The target was a bacterial BrnT family toxin.

Target sequence: MKYTWDTEKNAANLKRHKIAFEDAKRIFENPTVEKIDNRFDYGEVRVYAIGLVNGLEITVIYTDRANNERRIISAWRSEPHERRTYWKNLED

Starting binder sequence: SRRELEELIRLLEQAIRAVEEGNWERLISALREFLRKSRGKIRNAEKLWRNLERSVRELEKTPGGAFLGDPDATEHAIKLMEKLKAAIEEQARQ

The two are predicted to dock like this:
């Protein structure tokens, strides 16, 4: 899996949320809870994923592209309700 | 009426400003009021209106901080609202 991102969005995400996309991609090293991001019509399929980095629940928005490419769009520390969703659905 | 269309424009402007200010409660209030008052009244923009309606429904499922802290999502939201505002402005000129 090749991870890509917009460098300006990565810098903004790090400033706003204290999470670099280089660190956010690591949620995919462990089980994730995922669903389609239907908040807007993005013109592409975007996925909302909750996973763990260093024991912390992190939410990532990504889109997959051709040639095994995963593009990271946004990342933030999961909100309390998202954290509950992660642990509730992980046991499935 | 033109006055009604101008009120709809002001509601969208309030919503855009609320996104820029990071004010969830003001954003959702303005969008709910906009959708209620504009149903069936905007010509040649049904797809944009339905997209906004769907987006508001989805936003209400995941409260405030996740959306307002996501610059990509907020950029999409502003673009959608600006397109709809432009359609209403054109209608008001007719």
């Amino acid at each position: 899996m090749k991870y890509t991102w917009d460098t300006e969005k990565n810098a903004a995400n790090l400033k706003r949320h204290k999470i670099a996309f280089e660190d956010a991609k690591r949620i995919f090293e462990n089980p994730t809870v995922e669903k389609i991001d239907n908040r807007f019509d993005y013109g592409e399929v975007r996925v909302y994923a909750i996973g763990l980095v260093n024991g912390l629940e992190i939410t990532v928005i990504y889109t997959d592209r051709a040639n095994n490419e995963r593009r990271i769009i946004s990342a933030w520390r999961s909100e309390p309700h998202e954290r509950r969703t992660y642990w509730k659905n992980l046991e499935d | 009426s033109r006055r009604e269309l101008e009120e709809l424009i002001r509601l969208l402007e309030q919503a855009i400003r609320a996104v820029e200010e990071g004010n969830w409660e003001r954003l959702i209030s303005a969008l709910r009021e906009f959708l209620r008052k504009s149903r069936g009244k905007i010509r040649n923009a049904e797809k944009l209106w339905r997209n906004l309606e769907r987006s508001v429904r989805e936003l209400e499922k995941t409260p405030g901080g996740a959306f307002l802290g996501d610059p990509d999502a907020t950029e999409h939201a502003i673009k959608l609202m600006e397109k709809l505002k432009a359609a209403i402005e054109e209608q008001a000129r007719q």

All structures and changes in binding described here were predicted computationally, and none was measured in the laboratory.

## Variant 1: T to W at position 62

Binder T62, in a loop, only grazed target R39. Against the starting design, tryptophan was predicted to make a better binder, and the variant became the working design. W62 lay against target K35, D37, R39 and Y48. Its broad ring probably covered a surface that threonine was too small to reach, formed by a tyrosine and the aliphatic parts of charged side chains.

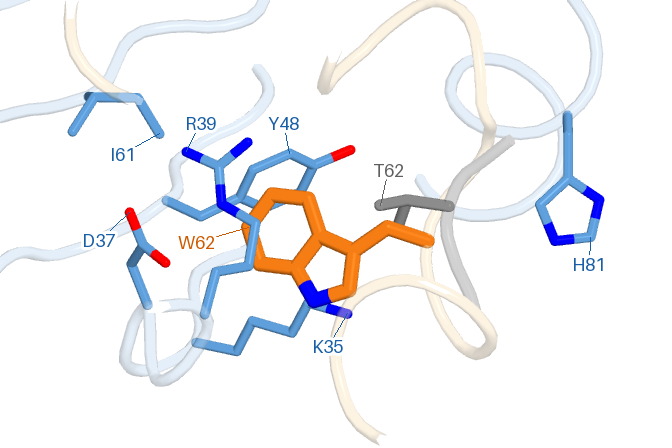
T to W at binder position 62, with the old side chain in gray, the new one in orange and target residues including K35, D37, R39 and Y48 in blue. Throughout, dashed lines are the polar contacts of just the one model drawn; only those that persist from model to model count as bonds in the text.

## Variant 2: A to E at position 73

Binder A73, in helix 5, rested against target F40. The computed effect of glutamate on binding was unfavorable, and alanine was retained. The variant could not be placed reliably on the target, so its contacts were unknown. A longer, charged side chain was plausibly a poor match for a close approach to a nonpolar ring.

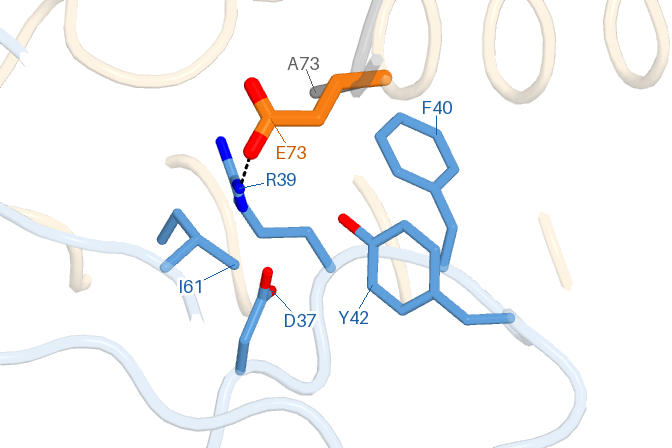
A to E at binder position 73, shown with target D37, R39, F40, Y42 and I61.

## Variant 3: G to A at position 69

Binder G69, in helix 4, formed a hydrogen bond to target H17 through its backbone. Alanine counted as a gain for predicted binding and was carried forward. A69 kept the hydrogen bond and added a contact with target W76. The methyl group probably buried a little more nonpolar surface, and it may also have steadied the helix.

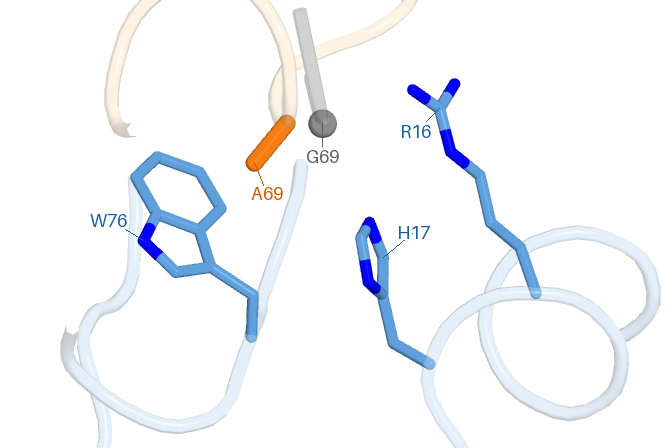
G to A at binder position 69, shown with target R16, H17 and W76.

## Variant 4: A to V at position 73

This edit enlarged binder A73, which touched target F40, without adding charge. Predicted affinity fell sharply relative to the working design, and the edit was dropped. V73 still touched F40, so the contacts alone did not explain the loss. Together with the glutamate result, it suggested that the site had little room, although valine's low helix propensity may also have contributed.

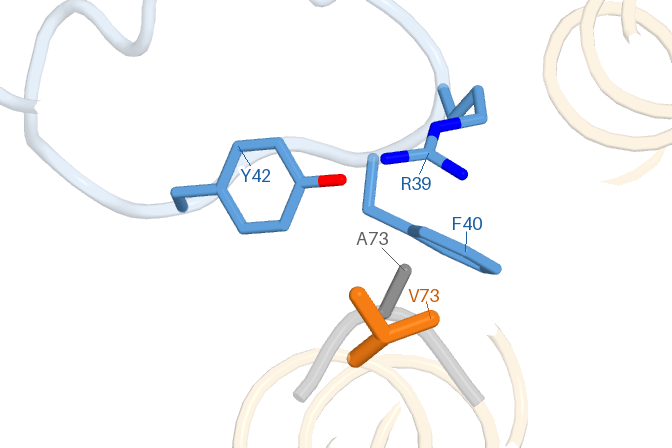
A to V at binder position 73, shown with target R39, F40 and Y42.

## Variant 5: A to P at position 77

Binder A77, one helical turn beyond A73, also met target F40. Against the working design, proline was predicted to make a much poorer binder, and it was not adopted. No dependable bound arrangement emerged. Proline lacks the amide hydrogen needed for helical hydrogen bonding and probably distorted this stretch of helix 5.

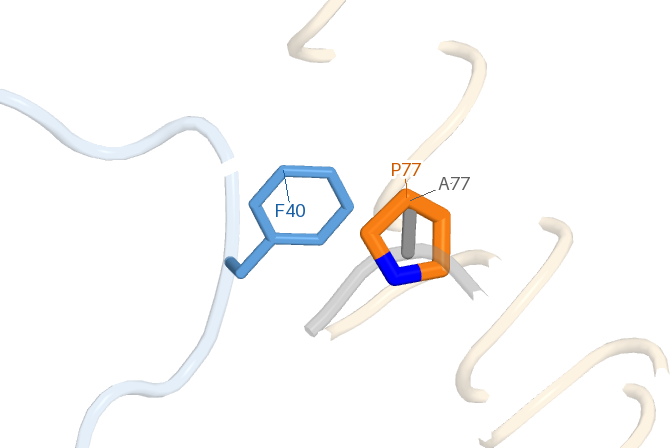
A to P at binder position 77, shown with target F40.

## Variant 6: F to Y at position 67

Binder F67, in helix 4, lay against target F40. The modelled effect of tyrosine on binding was unfavorable, so phenylalanine stayed. Y67 maintained the contact, but binder L59 lost the one it made with F40 in the working design. The added hydroxyl may have disturbed the nonpolar cluster around that ring.

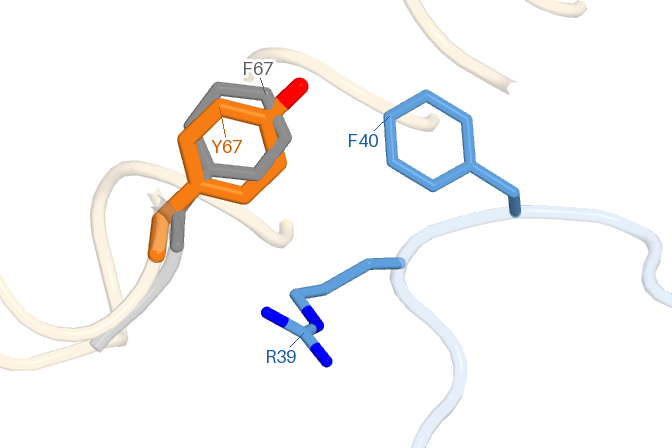
F to Y at binder position 67, shown with target R39 and F40.

## Variant 7: A to E at position 73

Glutamate again replaced binder A73 beside target F40, now in a design carrying A69. The edit amounted to a large loss in predicted binding and was discarded. Once more, the binder's position on the target was uncertain. Losses in both backgrounds supported the inference that this site needed a small side chain.

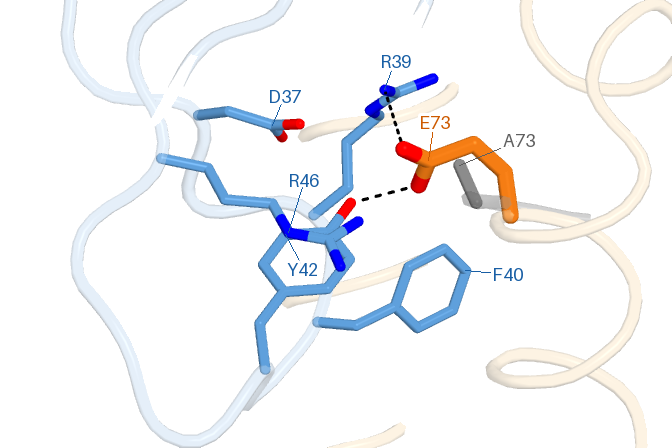
A to E at binder position 73, shown with target D37, R39, F40, Y42 and R46.

## Variant 8: D to P at position 72

Binder D72, near the start of helix 5, formed salt bridges with target K9 and R46 and touched target I73. With proline, computed affinity fell relative to the working design, and aspartate was kept. P72 contacted target I73 and S74 but could form neither salt bridge. Elsewhere, binder P71 met target R16, and binder H76 gained a hydrogen bond to the backbone of target D41. These additions apparently did not make up for the lost charge pairing.

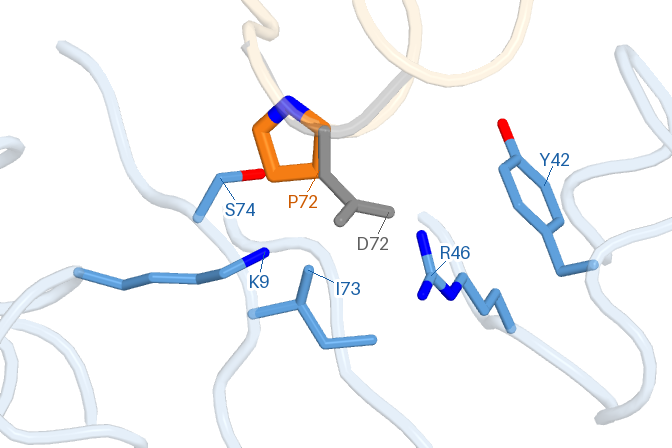
D to P at binder position 72, shown with target K9, Y42, R46, I73 and S74.

## Variant 9: L to W at position 59

Binder L59, in helix 3, sat against target R39 and F40. Tryptophan was predicted to leave the binder poorer than the working design and was not retained. W59 kept both contacts and added a hydrogen bond to the R39 backbone, but binder S55 and A73 no longer touched F40. The bulky ring probably won its new interaction at the expense of its neighbours' fit.

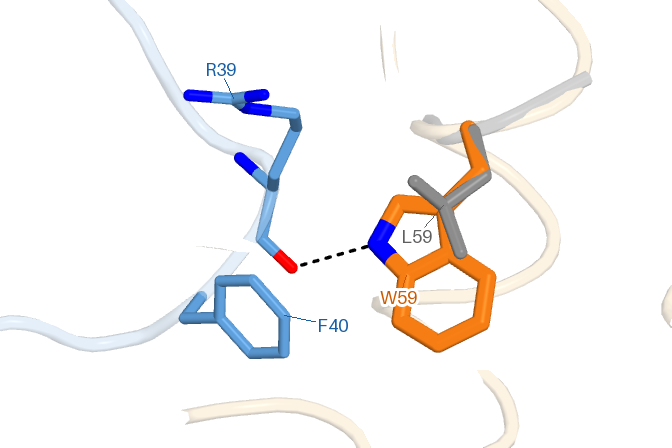
L to W at binder position 59, shown with target R39 and F40.

## Variant 10: L to F at position 59

A smaller aromatic residue than tryptophan next replaced binder L59 against target R39 and F40. Its predicted effect on binding was unfavorable, and leucine remained. F59 touched the same two residues, and binder P71 gained a contact with target R16. The contacts offered no clear reason for the loss, though a flat ring may have fitted less well than leucine's branched chain.

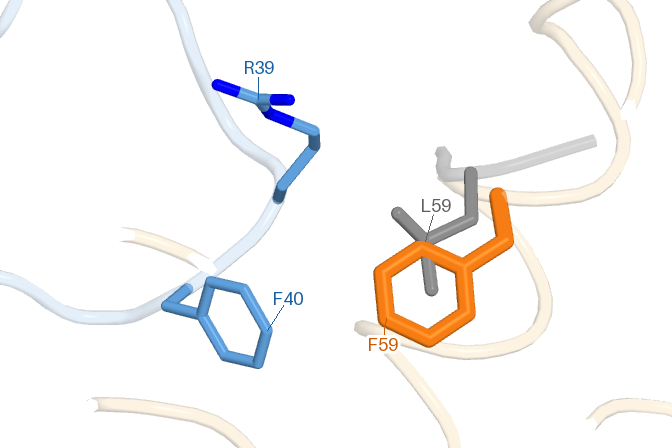
L to F at binder position 59, shown with target R39 and F40.

## Variant 11: P to L at position 71

Binder P71, at the start of helix 5, made only glancing contact with target R16 and S74. Leucine represented a large gain in predicted binding and entered the working design. L71 settled against target A12 and R16. Binder E75 also gained a salt bridge with target K9, while the backbone of binder L68 lost a hydrogen bond to R16. Leucine probably suited the nonpolar patch formed by A12 and the aliphatic stem of R16, and removing proline may have let the helix adjust toward K9.

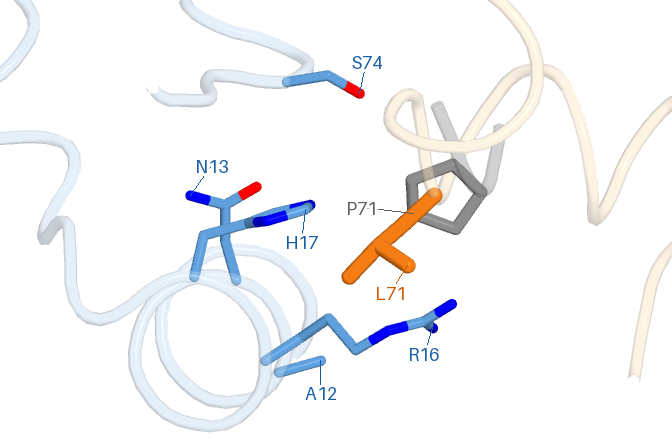
P to L at binder position 71, shown with target A12, N13, R16, H17 and S74.

## Variant 12: H to Q at position 76

Binder H76, in helix 5, contacted target F40 and Y42. With glutamine, expected affinity stayed about level with that of the working design, which kept histidine. Q76 reached both residues, suggesting that this contact did not require an imidazole ring.

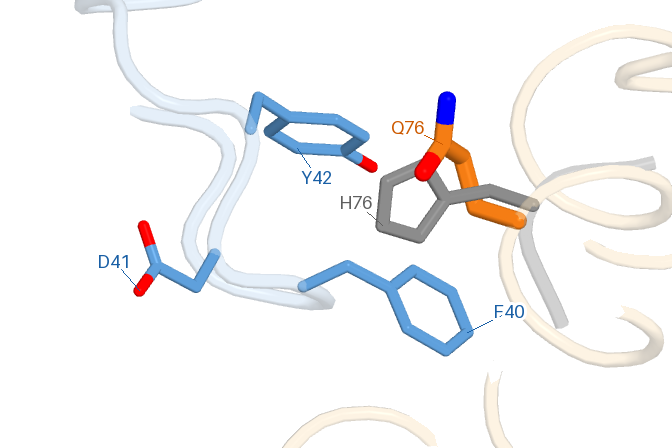
H to Q at binder position 76, shown with target F40, D41 and Y42.

## Variant 13: D to P at position 72

This edit was repeated with L71 present, again removing the binder aspartate that paired with target K9 and R46 and touched I73. Against the working design, it was predicted to give a far poorer binder and was rejected. P72 met target I73 and S74, with both salt bridges gone. Binder L59 also lost contact with target F40, binder L71 left target A12, and binder D70 lost its hydrogen bond to target S74. The disruption thus appeared to spread beyond the edited site, which could account for the larger penalty.

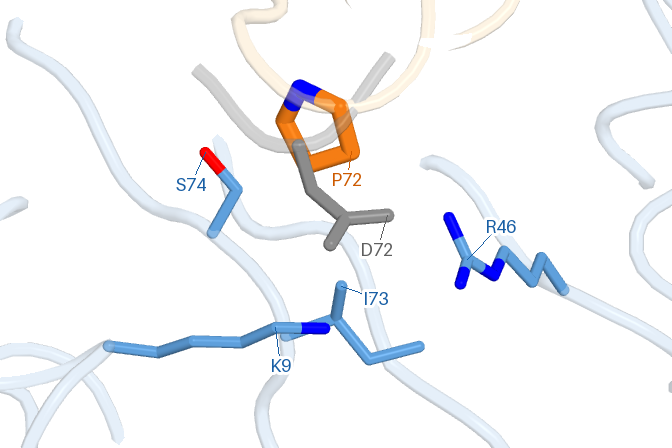
D to P at binder position 72, shown with target K9, R46, I73 and S74.

## Variant 14: A to T at position 66

In the working design, binder A66 in helix 4 only brushed target R39, Y48, W76, E79 and E82. Threonine had essentially no computed effect on binding and was not carried forward. T66 formed a hydrogen bond to target H81, and binder D70 gained packing against target R39, but binder L71 lost contact with target A12. These changes may have offset one another.

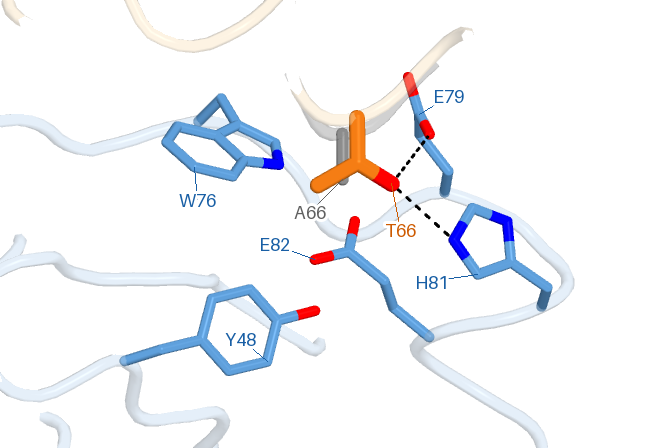
A to T at binder position 66, shown with target Y48, W76, E79, H81 and E82.

## Variant 15: E to K at position 82

Binder E82, farther along helix 5, had no persistent contact with the target. The charge reversal was roughly neutral for predicted binding, and glutamate stayed. K82 did not engage the target either, which probably explained why its charge mattered so little.

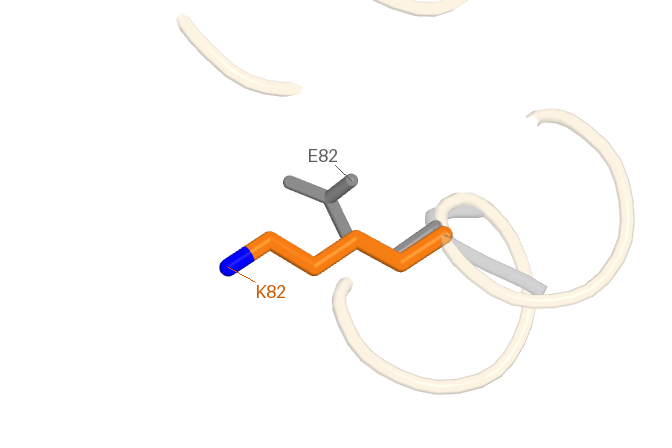
E to K at binder position 82, with no target residue near enough to be drawn.

## Variant 16: H to Y at position 76

Tyrosine replaced binder H76, which lay against target F40 and Y42. Modelled affinity remained about level, and the working design was unchanged. Y76 kept both contacts and formed a hydrogen bond to the backbone of target D41. Binder L80 came into contact with F40 as binder A73 left it, suggesting that the packing had shifted without improving.

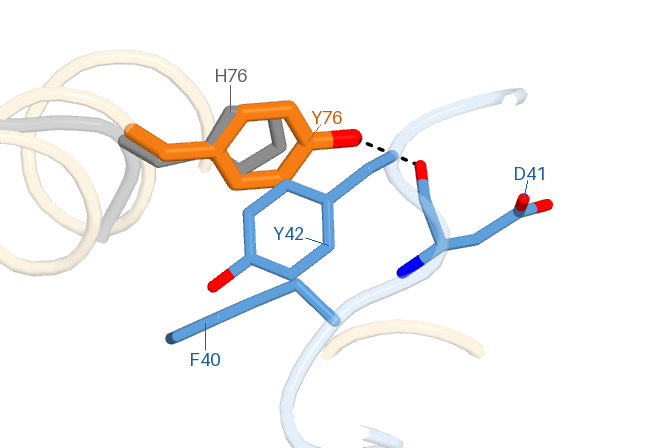
H to Y at binder position 76, shown with target F40, D41 and Y42.

## Variant 17: L to Y at position 59

Tyrosine replaced binder L59, which touched target R39 and F40. The variant was predicted to bind much more poorly than the working design and was set aside. Y59 made no lasting contact with the target, and binder A73 also lost F40. The backbone of binder A66 gained a hydrogen bond to target E79, and binder D70 gained packing against R39, apparently without compensating. Since all three aromatic replacements lowered predicted binding, size or shape was the likely shared problem, perhaps worsened here by the polar hydroxyl.

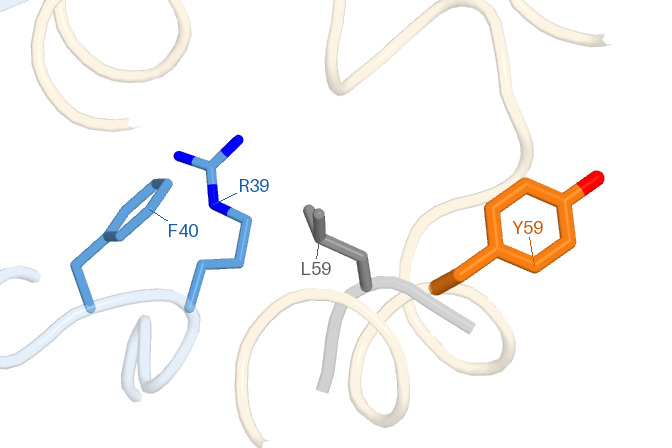
L to Y at binder position 59, shown with target R39 and F40.

## Final design and target preferences

The best design was variant 11, which combined T to W at position 62, G to A at position 69 and P to L at position 71. It was predicted to bind far better than the starting design, and its interface was modelled with confidence.

Final binder sequence: SRRELEELIRLLEQAIRAVEEGNWERLISALREFLRKSRGKIRNAEKLWRNLERSVRELEKWPGGAFLADLDATEHAIKLMEKLKAAIEEQARQ

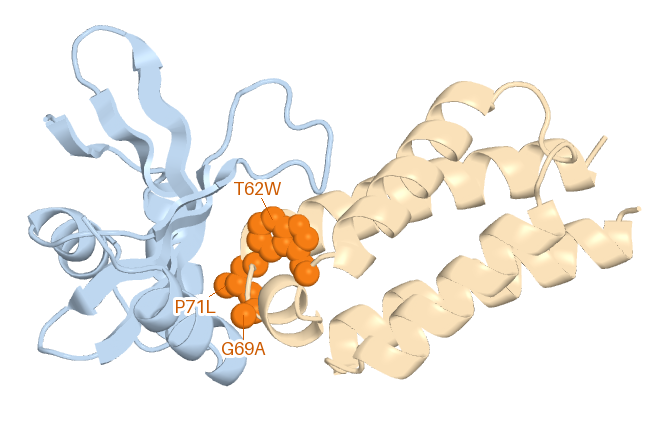
The whole final complex, with the target in pale blue, the binder in pale orange and the side chains that differ from the start as orange spheres.

The predictions favored a close fit around target F40, provided by binder S55, L59, F67, A73, H76 and A77. Of the residues tried, they preferred leucine at 59, phenylalanine at 67 and alanine at 73 and 77, whereas histidine, glutamine and tyrosine served about equally at 76. They also favored aspartate at binder position 72, paired with target K9 and R46, although proline was the only alternative tried and charge could not be separated from backbone effects. Binder D70 and E75 formed further salt bridges, with target R39 and K9 respectively, but neither was edited.

Predicted gains came from adding nonpolar surface where the original residue offered little side-chain contact: a large aromatic at binder position 62 against target K35, D37, R39 and Y48, a methyl group at 69 against target W76, and an aliphatic chain at 71 against target A12 and R16. An added hydrogen bond did not by itself signal improvement. The predictions argued against aromatics at binder position 59, tyrosine at 67, larger side chains at 73, and proline at 72 or 77.